# Mutating a nanobody against Phi92_gp174

Target, Phi92_gp174: MLKFNIKDDESDEPKCFGELDAGDTFVYYVAYQDAGLDTFRNLVFIKVNTNQAMCLNGSQRGQLSCISYDTEMVEVDLEVTNITLRKEK

Starting nanobody: EVQLVESGGGLVQPGGSLTLSCAASGFTFRIILNAWYRQAPGKKRELVAGILNGRFIEYMDSVKGRFTISRDNAKNSVYLQMNSLRAEDTAVYYCAARVSRGRPKTYWGQGTLVTVSS

Folding the sequences together gives this model.
Amino acid sequence: MLKFNIKDDESDEPKCFGELDAGDTFVYYVAYQDAGLDTFRNLVFIKVNTNQAMCLNGSQRGQLSCISYDTEMVEVDLEVTNITLRKEK
Amino acid sequence: EVQLVESGGGLVQPGGSLTLSCAASGFTFRIILNAWYRQAPGKKRELVAGILNGRFIEYMDSVKGRFTISRDNAKNSVYLQMNSLRAEDTAVYYCAARVSRGRPKTYWGQGTLVTVSS
Repeated sequence: MLKFNIKDDESDEPKCFGELDAGDTFVYYVAYQDAGLDTFRNLVFIKVNTNQAMCLNGSQRGQLSCISYDTEMVEVDLEVTNITLRKEK
Repeated sequence: EVQLVESGGGLVQPGGSLTLSCAASGFTFRIILNAWYRQAPGKKRELVAGILNGRFIEYMDSVKGRFTISRDNAKNSVYLQMNSLRAEDTAVYYCAARVSRGRPKTYWGQGTLVTVSS
């Protein structure tokens, strides 16, 4: 189970998706600022290549989407707090 | 400037169906977030359904399984298919949109009235 600890509480400094590097993690700017659309605010993505990102959490975890280079994003830092190996008997 | 025009509201009996439409025009940047909100008399406006980047869809709990949001990118239009309508669905429904960049602003349509009454 992936646990996300989002500790920063604000940012007014969006970047365009095209300015991110592969491996960068982010949320959509429009979802981050949107009171009342909190479900979208909680979706976190990772950039996989020039025009695609993968959703990291929620019911659509692992799904890819194409994102235009000019779409504004807010970078997030993710911290892994625990790694527990699966037990095989 | 972004303009949103809703249509499709009306009077319908409980158990009936309606399709709301929202046509968008006048935008410089792509619309990336589309949503339907509703407001019943004396109540706060509430999110009914949203679609992010044409792919990530969310519904309020009370409409799941009855309502479907969809987007037609060629027509820059968003639809809300409402099935199995109930009296508590009576409200003015508003189309909302946010663009991919620029001013952090939600654009709203004028609203379309849906009345569900026996």

The target site has a hydrophobic patch formed by Y28, V30, L37, F40, L43 and F45. It also includes polar Q60, Q63 and S65, and the acidic loop residues D34, D70 and E72. The nanobody meets it with all three CDR loops and part of its framework. Residues are numbered sequentially along each chain, not by an antibody scheme.

All structures and binding effects here are computed, not measured. Each mutant is made from, and compared with, the best design so far, called the parent.

## N53M

What's the predicted binding verdict on N53M? Unfavorable: weaker binding.

In CDR2, N53 rests against target Y28 and hydrogen-bonds to it and to the backbone of target C66. The mutant cannot be placed reliably on the target. Methionine lacks asparagine's amide, so losing those polar contacts is a likely cause.

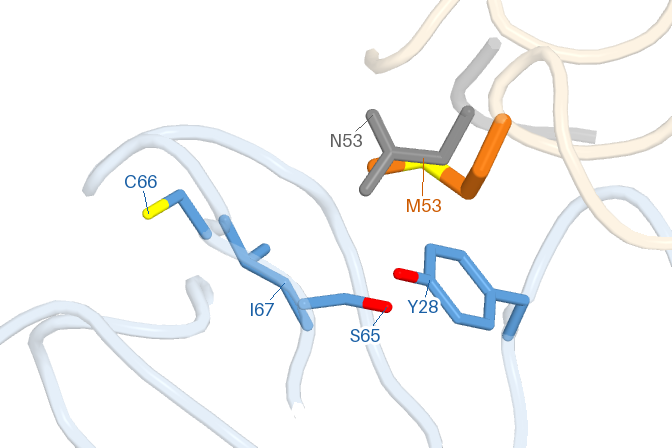
N53M, with the old side chain in gray, the new one in orange, and target Y28, S65, C66 and I67 in blue. Here and below, any dashes link polar atoms that lie close in one sampled model; some don't hold up in repeat predictions, and the text doesn't count them.

## L33D/R98I

Relative to the parent, is L33D/R98I predicted to be a tighter or a looser binder? Looser.

L33 in CDR1 lies against target V30, L37 and F40. R98 in CDR3 forms a salt bridge with target D34 and a hydrogen bond to the V30 backbone. The mutant's binding geometry is uncertain. Burying aspartate among hydrophobic residues is probably costly, but either mutation could contribute.

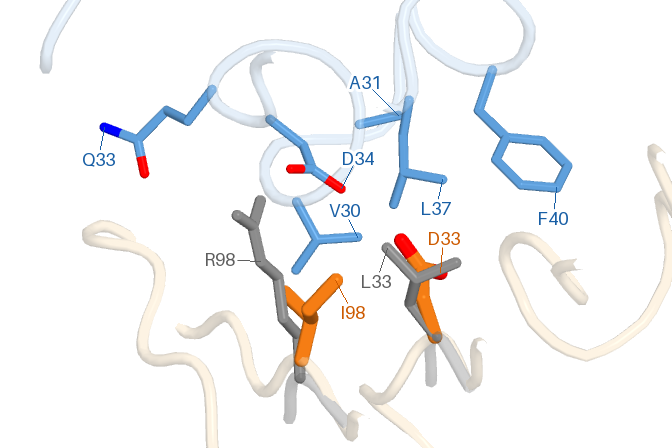
L33D/R98I laid onto the parent's pose, near target V30, D34, L37 and F40.

## I32M/L52H

Might I32M/L52H be expected to bind more poorly? Yes, poorer binding is expected.

I32 in CDR1 contacts target Y28, V30 and T71, while L52 in CDR2 meets the rings of target Y28 and F40. No dependable complex emerges for the mutant. Flexible methionine, polar histidine or both may suit this patch less well than the branched hydrocarbons they replace.

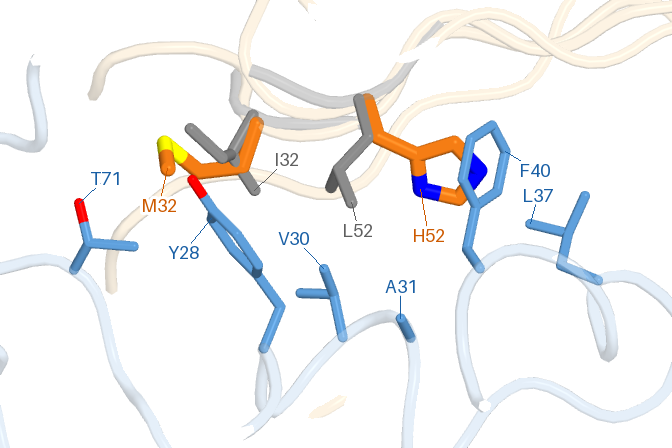
I32M/L52H laid onto the parent's pose, near target Y28, V30, F40 and T71.

## N53T

How does the binding prediction come out for N53T? Unfavorably: binding weakens.

The mutant's contacts cannot be assigned with confidence. Threonine is polar, but it is shorter than asparagine and may not reach target Y28 and C66 in the same way. Polarity alone seems insufficient here.

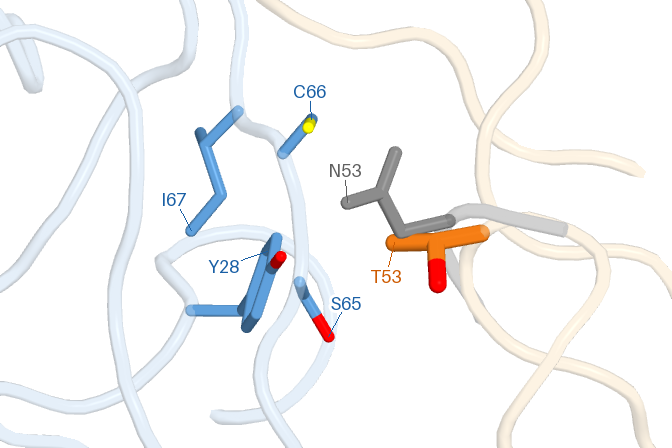
N53T beside target Y28, S65, C66 and I67.

## L33I/R98L

Should L33I/R98L bind more tightly or more loosely than the parent? Neither; predicted affinity is about the same, and the parent stays.

Binder I33 keeps leucine's contacts with target V30, L37 and F40 and adds A31. Binder L98 gives up the salt bridge and hydrogen bond but lies against target V30, D34 and L37. Added packing may offset the polar losses, which casts suspicion on the aspartate in L33D/R98I.

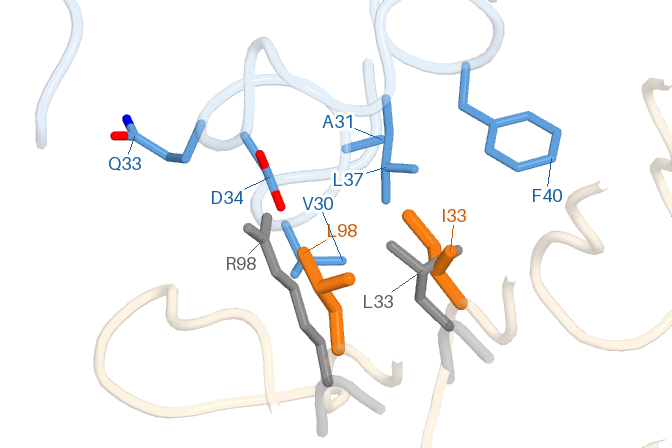
L33I/R98L with target V30, A31, D34, L37 and F40.

## F29S/N53D

Might F29S/N53D bind the target more poorly? No; predicted binding is similar, so the parent is kept.

F29 in CDR1 only grazes target D70, and serine makes no lasting contact. Binder D53 keeps the packing and hydrogen bond with target Y28 but loses the bond to C66. Elsewhere, binder T106 gains a hydrogen bond to target D34, while binder R55 loses one to target L64. These changes may roughly cancel.

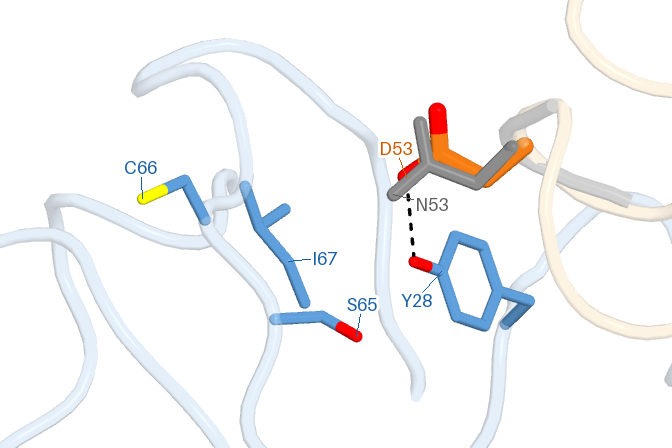
N53D near target Y28, S65, C66 and I67.

## L52I

What's the computed verdict on L52I? Unfavorable: weaker binding.

Binder L52 sits against target Y28 and F40, whereas the mutant finds no well-defined placement. Isoleucine has the same size and similar hydrophobicity but branches nearer the backbone, so shape probably matters against these rings.

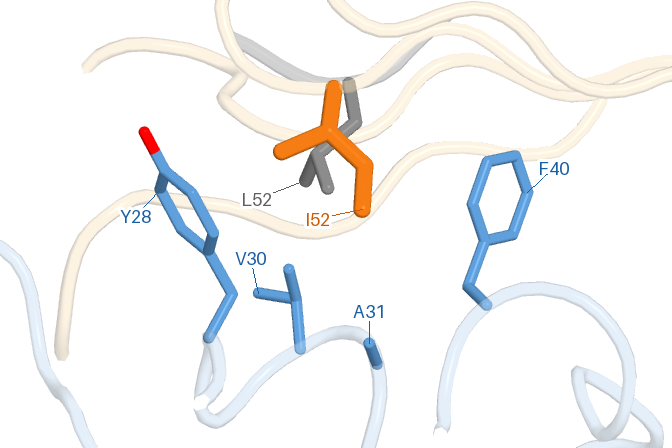
L52I with target Y28, V30, A31 and F40.

## G50L

Is G50L modelled as a tighter or a looser binder than the parent? Looser.

G50 in CDR2 just brushes target F40. The mutant yields no trustworthy complex, so the cause is uncertain. There may be no room for leucine, or the binder's own structure may depend on glycine here.

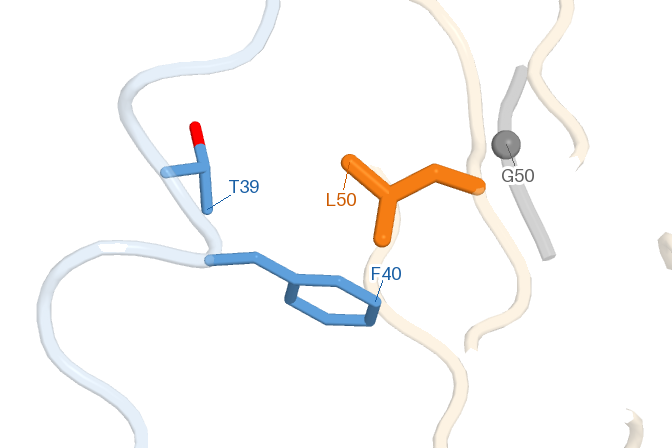
G50L beside target T39 and F40.

## S100Y/R101Y

Would S100Y/R101Y be expected to bind more poorly? Yes, the prediction is for poorer binding.

In CDR3, S100 touches target T71 and makes a backbone-to-backbone hydrogen bond with E72. Binder R101 lies along target D70 and E72. How the mutant sits is unresolved, but adjacent bulky rings could keep the loop from approaching this acidic stretch.

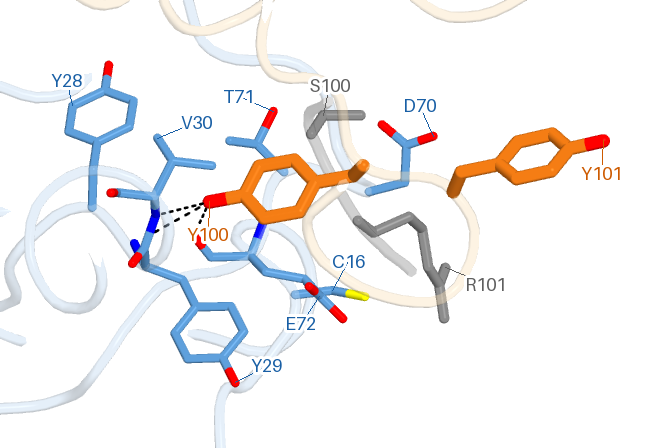
S100Y/R101Y with target Y28, V30, D70, T71 and E72.

## G50V/P104L

What's the predicted effect of G50V/P104L on binding? Unfavorable: it weakens.

Binder G50 has only marginal contact with target F40, as does CDR3's P104 with target Y29 and Q33. The mutant cannot be positioned confidently. Its result echoes G50L, although losing proline's restraint on CDR3 may also matter.

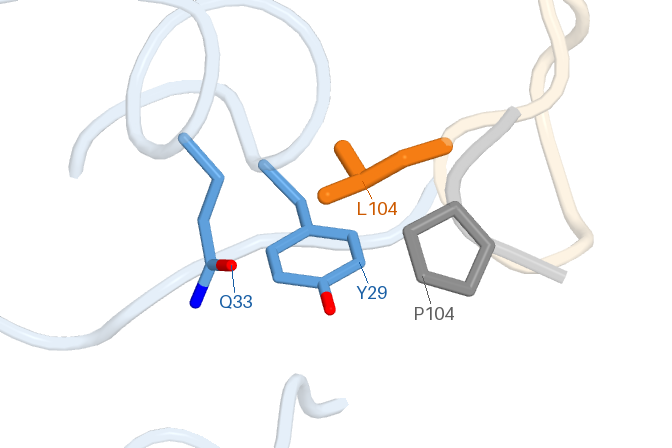
P104L near target Y29 and Q33.

## R55Q

Relative to the parent, is R55Q predicted to bind more tightly or more loosely? More tightly, and it becomes the parent.

R55 in CDR2 hydrogen-bonds to target Q63 and the L64 backbone. Glutamine keeps those bonds and adds packing and a hydrogen bond with target S65, to which binder N53 now also bonds. The shorter, neutral amide can both donate and accept hydrogen bonds, which seems to suit this polar strand.

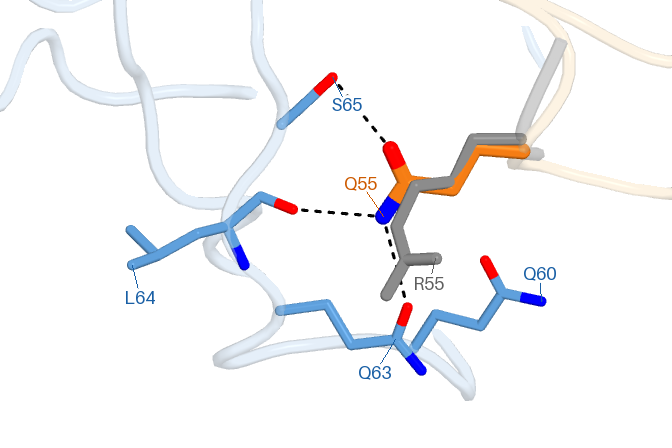
R55Q with target Q60, Q63, L64 and S65.

## L33F/I57L

Might L33F/I57L bind less well? Yes, poorer binding is expected.

Binder F33 retains leucine's contacts with target L37 and F40 but loses V30. At CDR2 position 57, either side chain merely skims target F40 and Q60. A rigid ring fitting poorly at 33 is the more visible explanation, though neither mutation is tested alone.

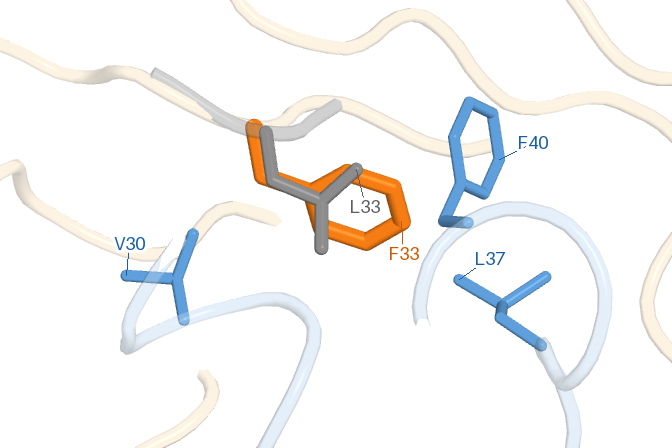
L33F beside target V30, L37 and F40.

## L33V/S100P

What's the modelled verdict on L33V/S100P? Unfavorable: weaker binding.

Binder V33 scarcely reaches target V30, where leucine spans V30, L37 and F40. Binder P100 loses serine's contact with target T71 and its backbone bond to E72, and binder G102 also loses its bond to E72. Valine is probably too short, while proline, which restricts the backbone and has no amide hydrogen, may reshape CDR3.

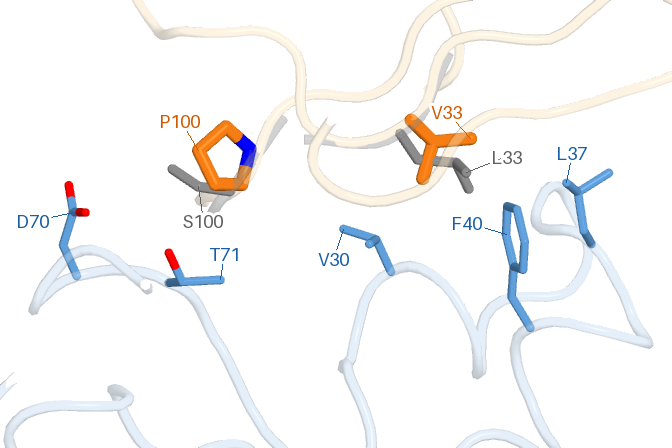
L33V/S100P with target V30, L37, F40, D70 and T71.

## N53D/I57Y

Is N53D/I57Y computed to be a tighter or a looser binder? Tighter, and both mutations join R55Q in the parent.

Binder D53 holds on to target Y28 but drops the bonds to S65 and C66. Binder Y57 uses its backbone to hydrogen-bond to target Q60, which isoleucine hardly contacts.

The wider interface also shifts. Framework Y37 takes over from framework L47 against target L37 and bonds to the target's D38 backbone. Binder R30 switches its hydrogen bond from target S68 to T71, and binder Q55 loses one to target Q63. Since F29S/N53D is neutral, I57Y may be important, but the parents differ and the gain belongs to the pair.

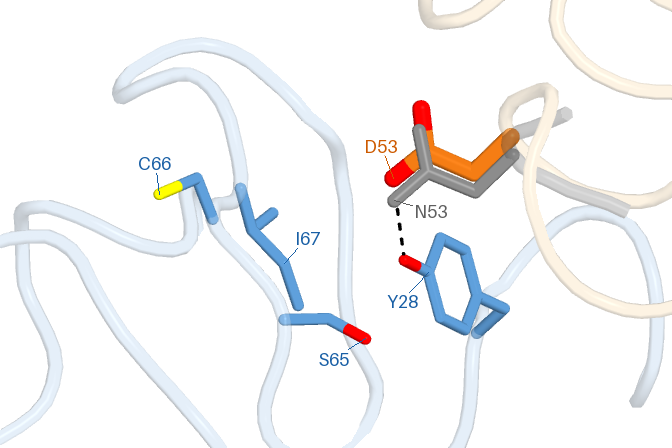
N53D with target Y28, S65, C66 and I67.

## N34M/Q55V

Should N34M/Q55V be expected to bind more poorly? Yes, predicted binding falls.

CDR1 position 34 makes no stable target contact before or after. In this parent, binder Q55 hydrogen-bonds to target S65 and the C66 backbone, and through its own backbone to Q60 and Q63. Valine keeps only the bond to Q60. Among other shifts, binder L33 loses target V30. The missing amide at 55 is a plausible cause, though M34 could act indirectly.

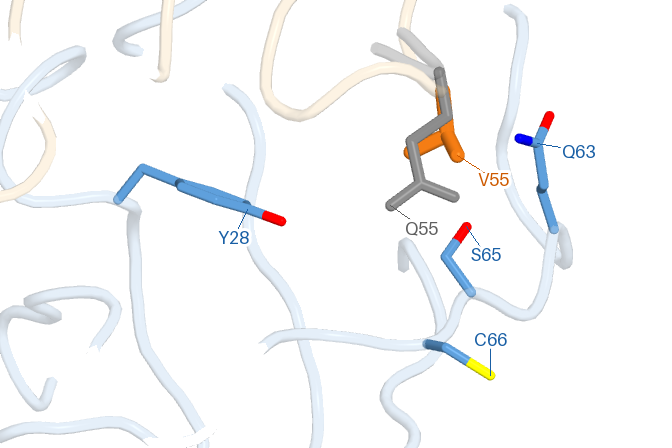
Q55V near target Y28, Q63, S65 and C66.

## V99S/T106F

What's the binding verdict on V99S/T106F? Indifferent: no real change is predicted, and the parent stays.

In CDR3, S99 loses valine's faint contact with target V30, while F106 keeps threonine's contact with target L37 and adds D34. Losses elsewhere may cancel any benefit: binder L33, Y37 and F56 give up contacts with target V30, D38 and Q63, respectively.

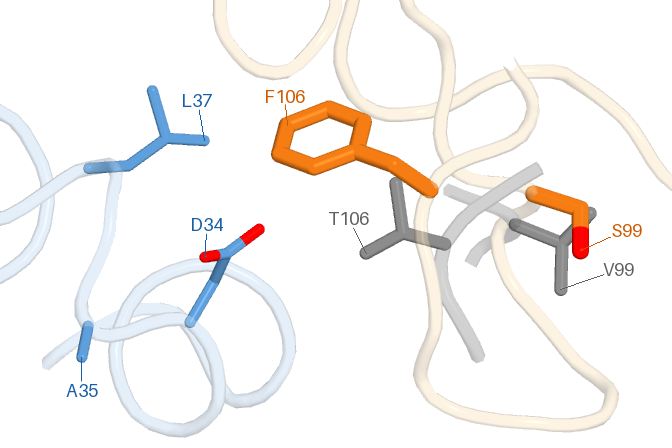
V99S/T106F with target D34, A35 and L37.

## L52R

Compared with the parent, is L52R predicted to be tighter or looser? Far looser.

Binder L52 nestles against target Y28 and F40, and with arginine no reliable binding arrangement is found. A long, charged side chain probably cannot fit or stay solvated there. As with histidine and isoleucine, departing from leucine's shape or chemistry appears costly.

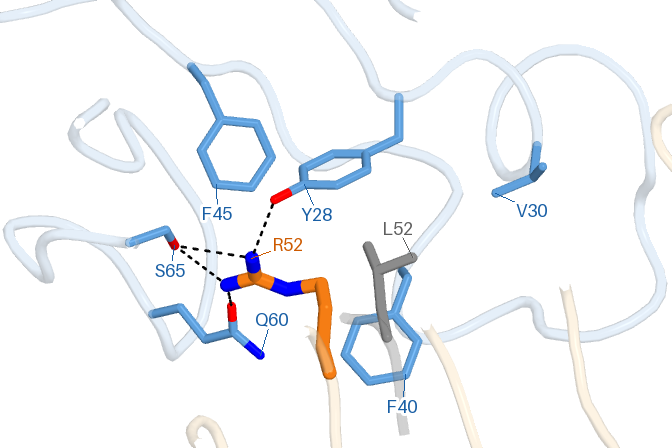
L52R among target Y28, V30, F40 and F45.

## D53M/T106V

Might D53M/T106V bind the target more poorly? Yes, much poorer binding is expected.

Binder D53 hydrogen-bonds to target Y28, and binder T106 touches target L37. The mutant's contacts remain uncertain. Because N53M alone is also unfavorable, methionine's poor ability to bond with the tyrosine is the likelier cause, although T106V may add to it.

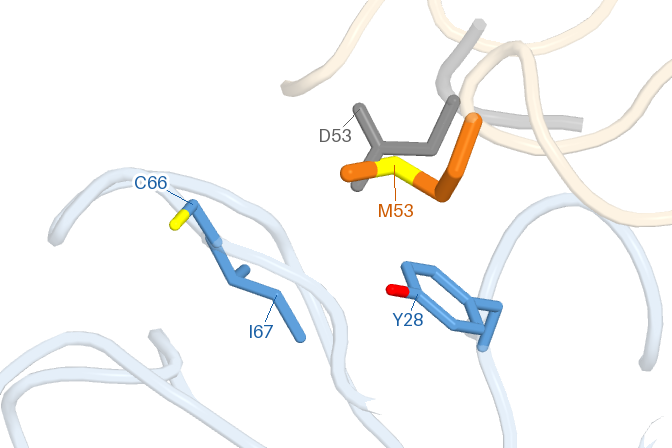
D53M beside target Y28, C66 and I67.

## V99A/R101G

What's the predicted verdict on V99A/R101G? Favorable: stronger binding, and both mutations are kept.

Binder A99, like valine, only grazes target V30. Where binder R101 leans on target E72, glycine hydrogen-bonds to it through the backbone. Binder F56 gains contact with target L43, while binder L33 loses target L37. Smaller residues may let CDR3 settle more easily, but their separate effects are unknown.

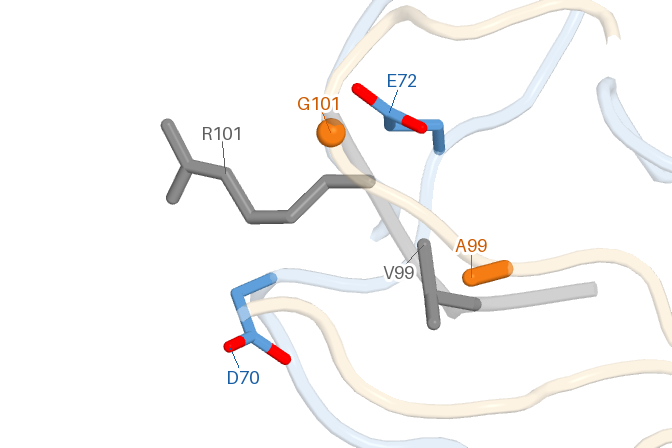
V99A/R101G near target D70 and E72.

## N53D/R55Q/I57Y/V99A/R101G

The best design overall carries these five mutations: EVQLVESGGGLVQPGGSLTLSCAASGFTFRIILNAWYRQAPGKKRELVAGILDGQFYEYMDSVKGRFTISRDNAKNSVYLQMNSLRAEDTAVYYCAARASGGRPKTYWGQGTLVTVSS

It is predicted to bind far better than the starting nanobody, with moderate confidence in the modelled interface.

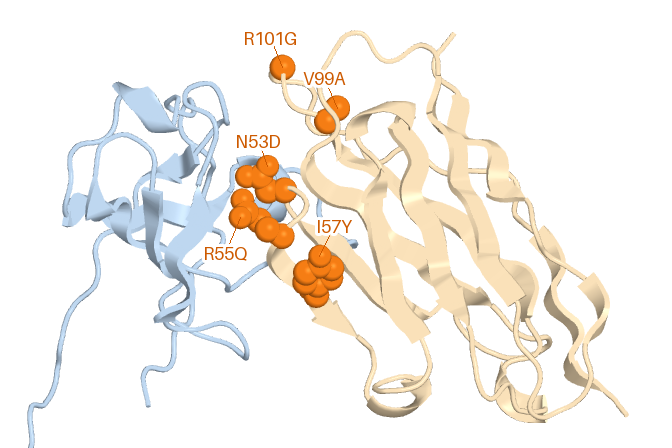
The final complex, with the target in pale blue, the binder in pale orange, and side chains that differ from the start as orange spheres.

## What this target wants from a binder

The predictions favor a closely fitted hydrophobic center, with binder I32, L33, L52 and F56 covering target Y28, V30, F40, L43 and F45. Leucine is preferred at 52, even over isoleucine. Position 33 appears to need a medium aliphatic side chain, leucine or perhaps isoleucine.

Around that center, they favor compact hydrogen-bonding groups: aspartate or asparagine at binder 53 for target Y28, and glutamine at 55 for target S65. Binder Y57 and G101, each favored as part of a pair, offer their backbones to target Q60 and E72. The salt bridge from binder R98 to target D34 remains, but seems replaceable by packing.

The predictions argue against charge at binder 33 or 52, methionine or threonine at 53, and leucine or valine in place of G50. With less certainty, since the mutations come in pairs, they also disfavor valine or phenylalanine at 33, valine at 55, proline at 100, and tyrosines at 100 and 101.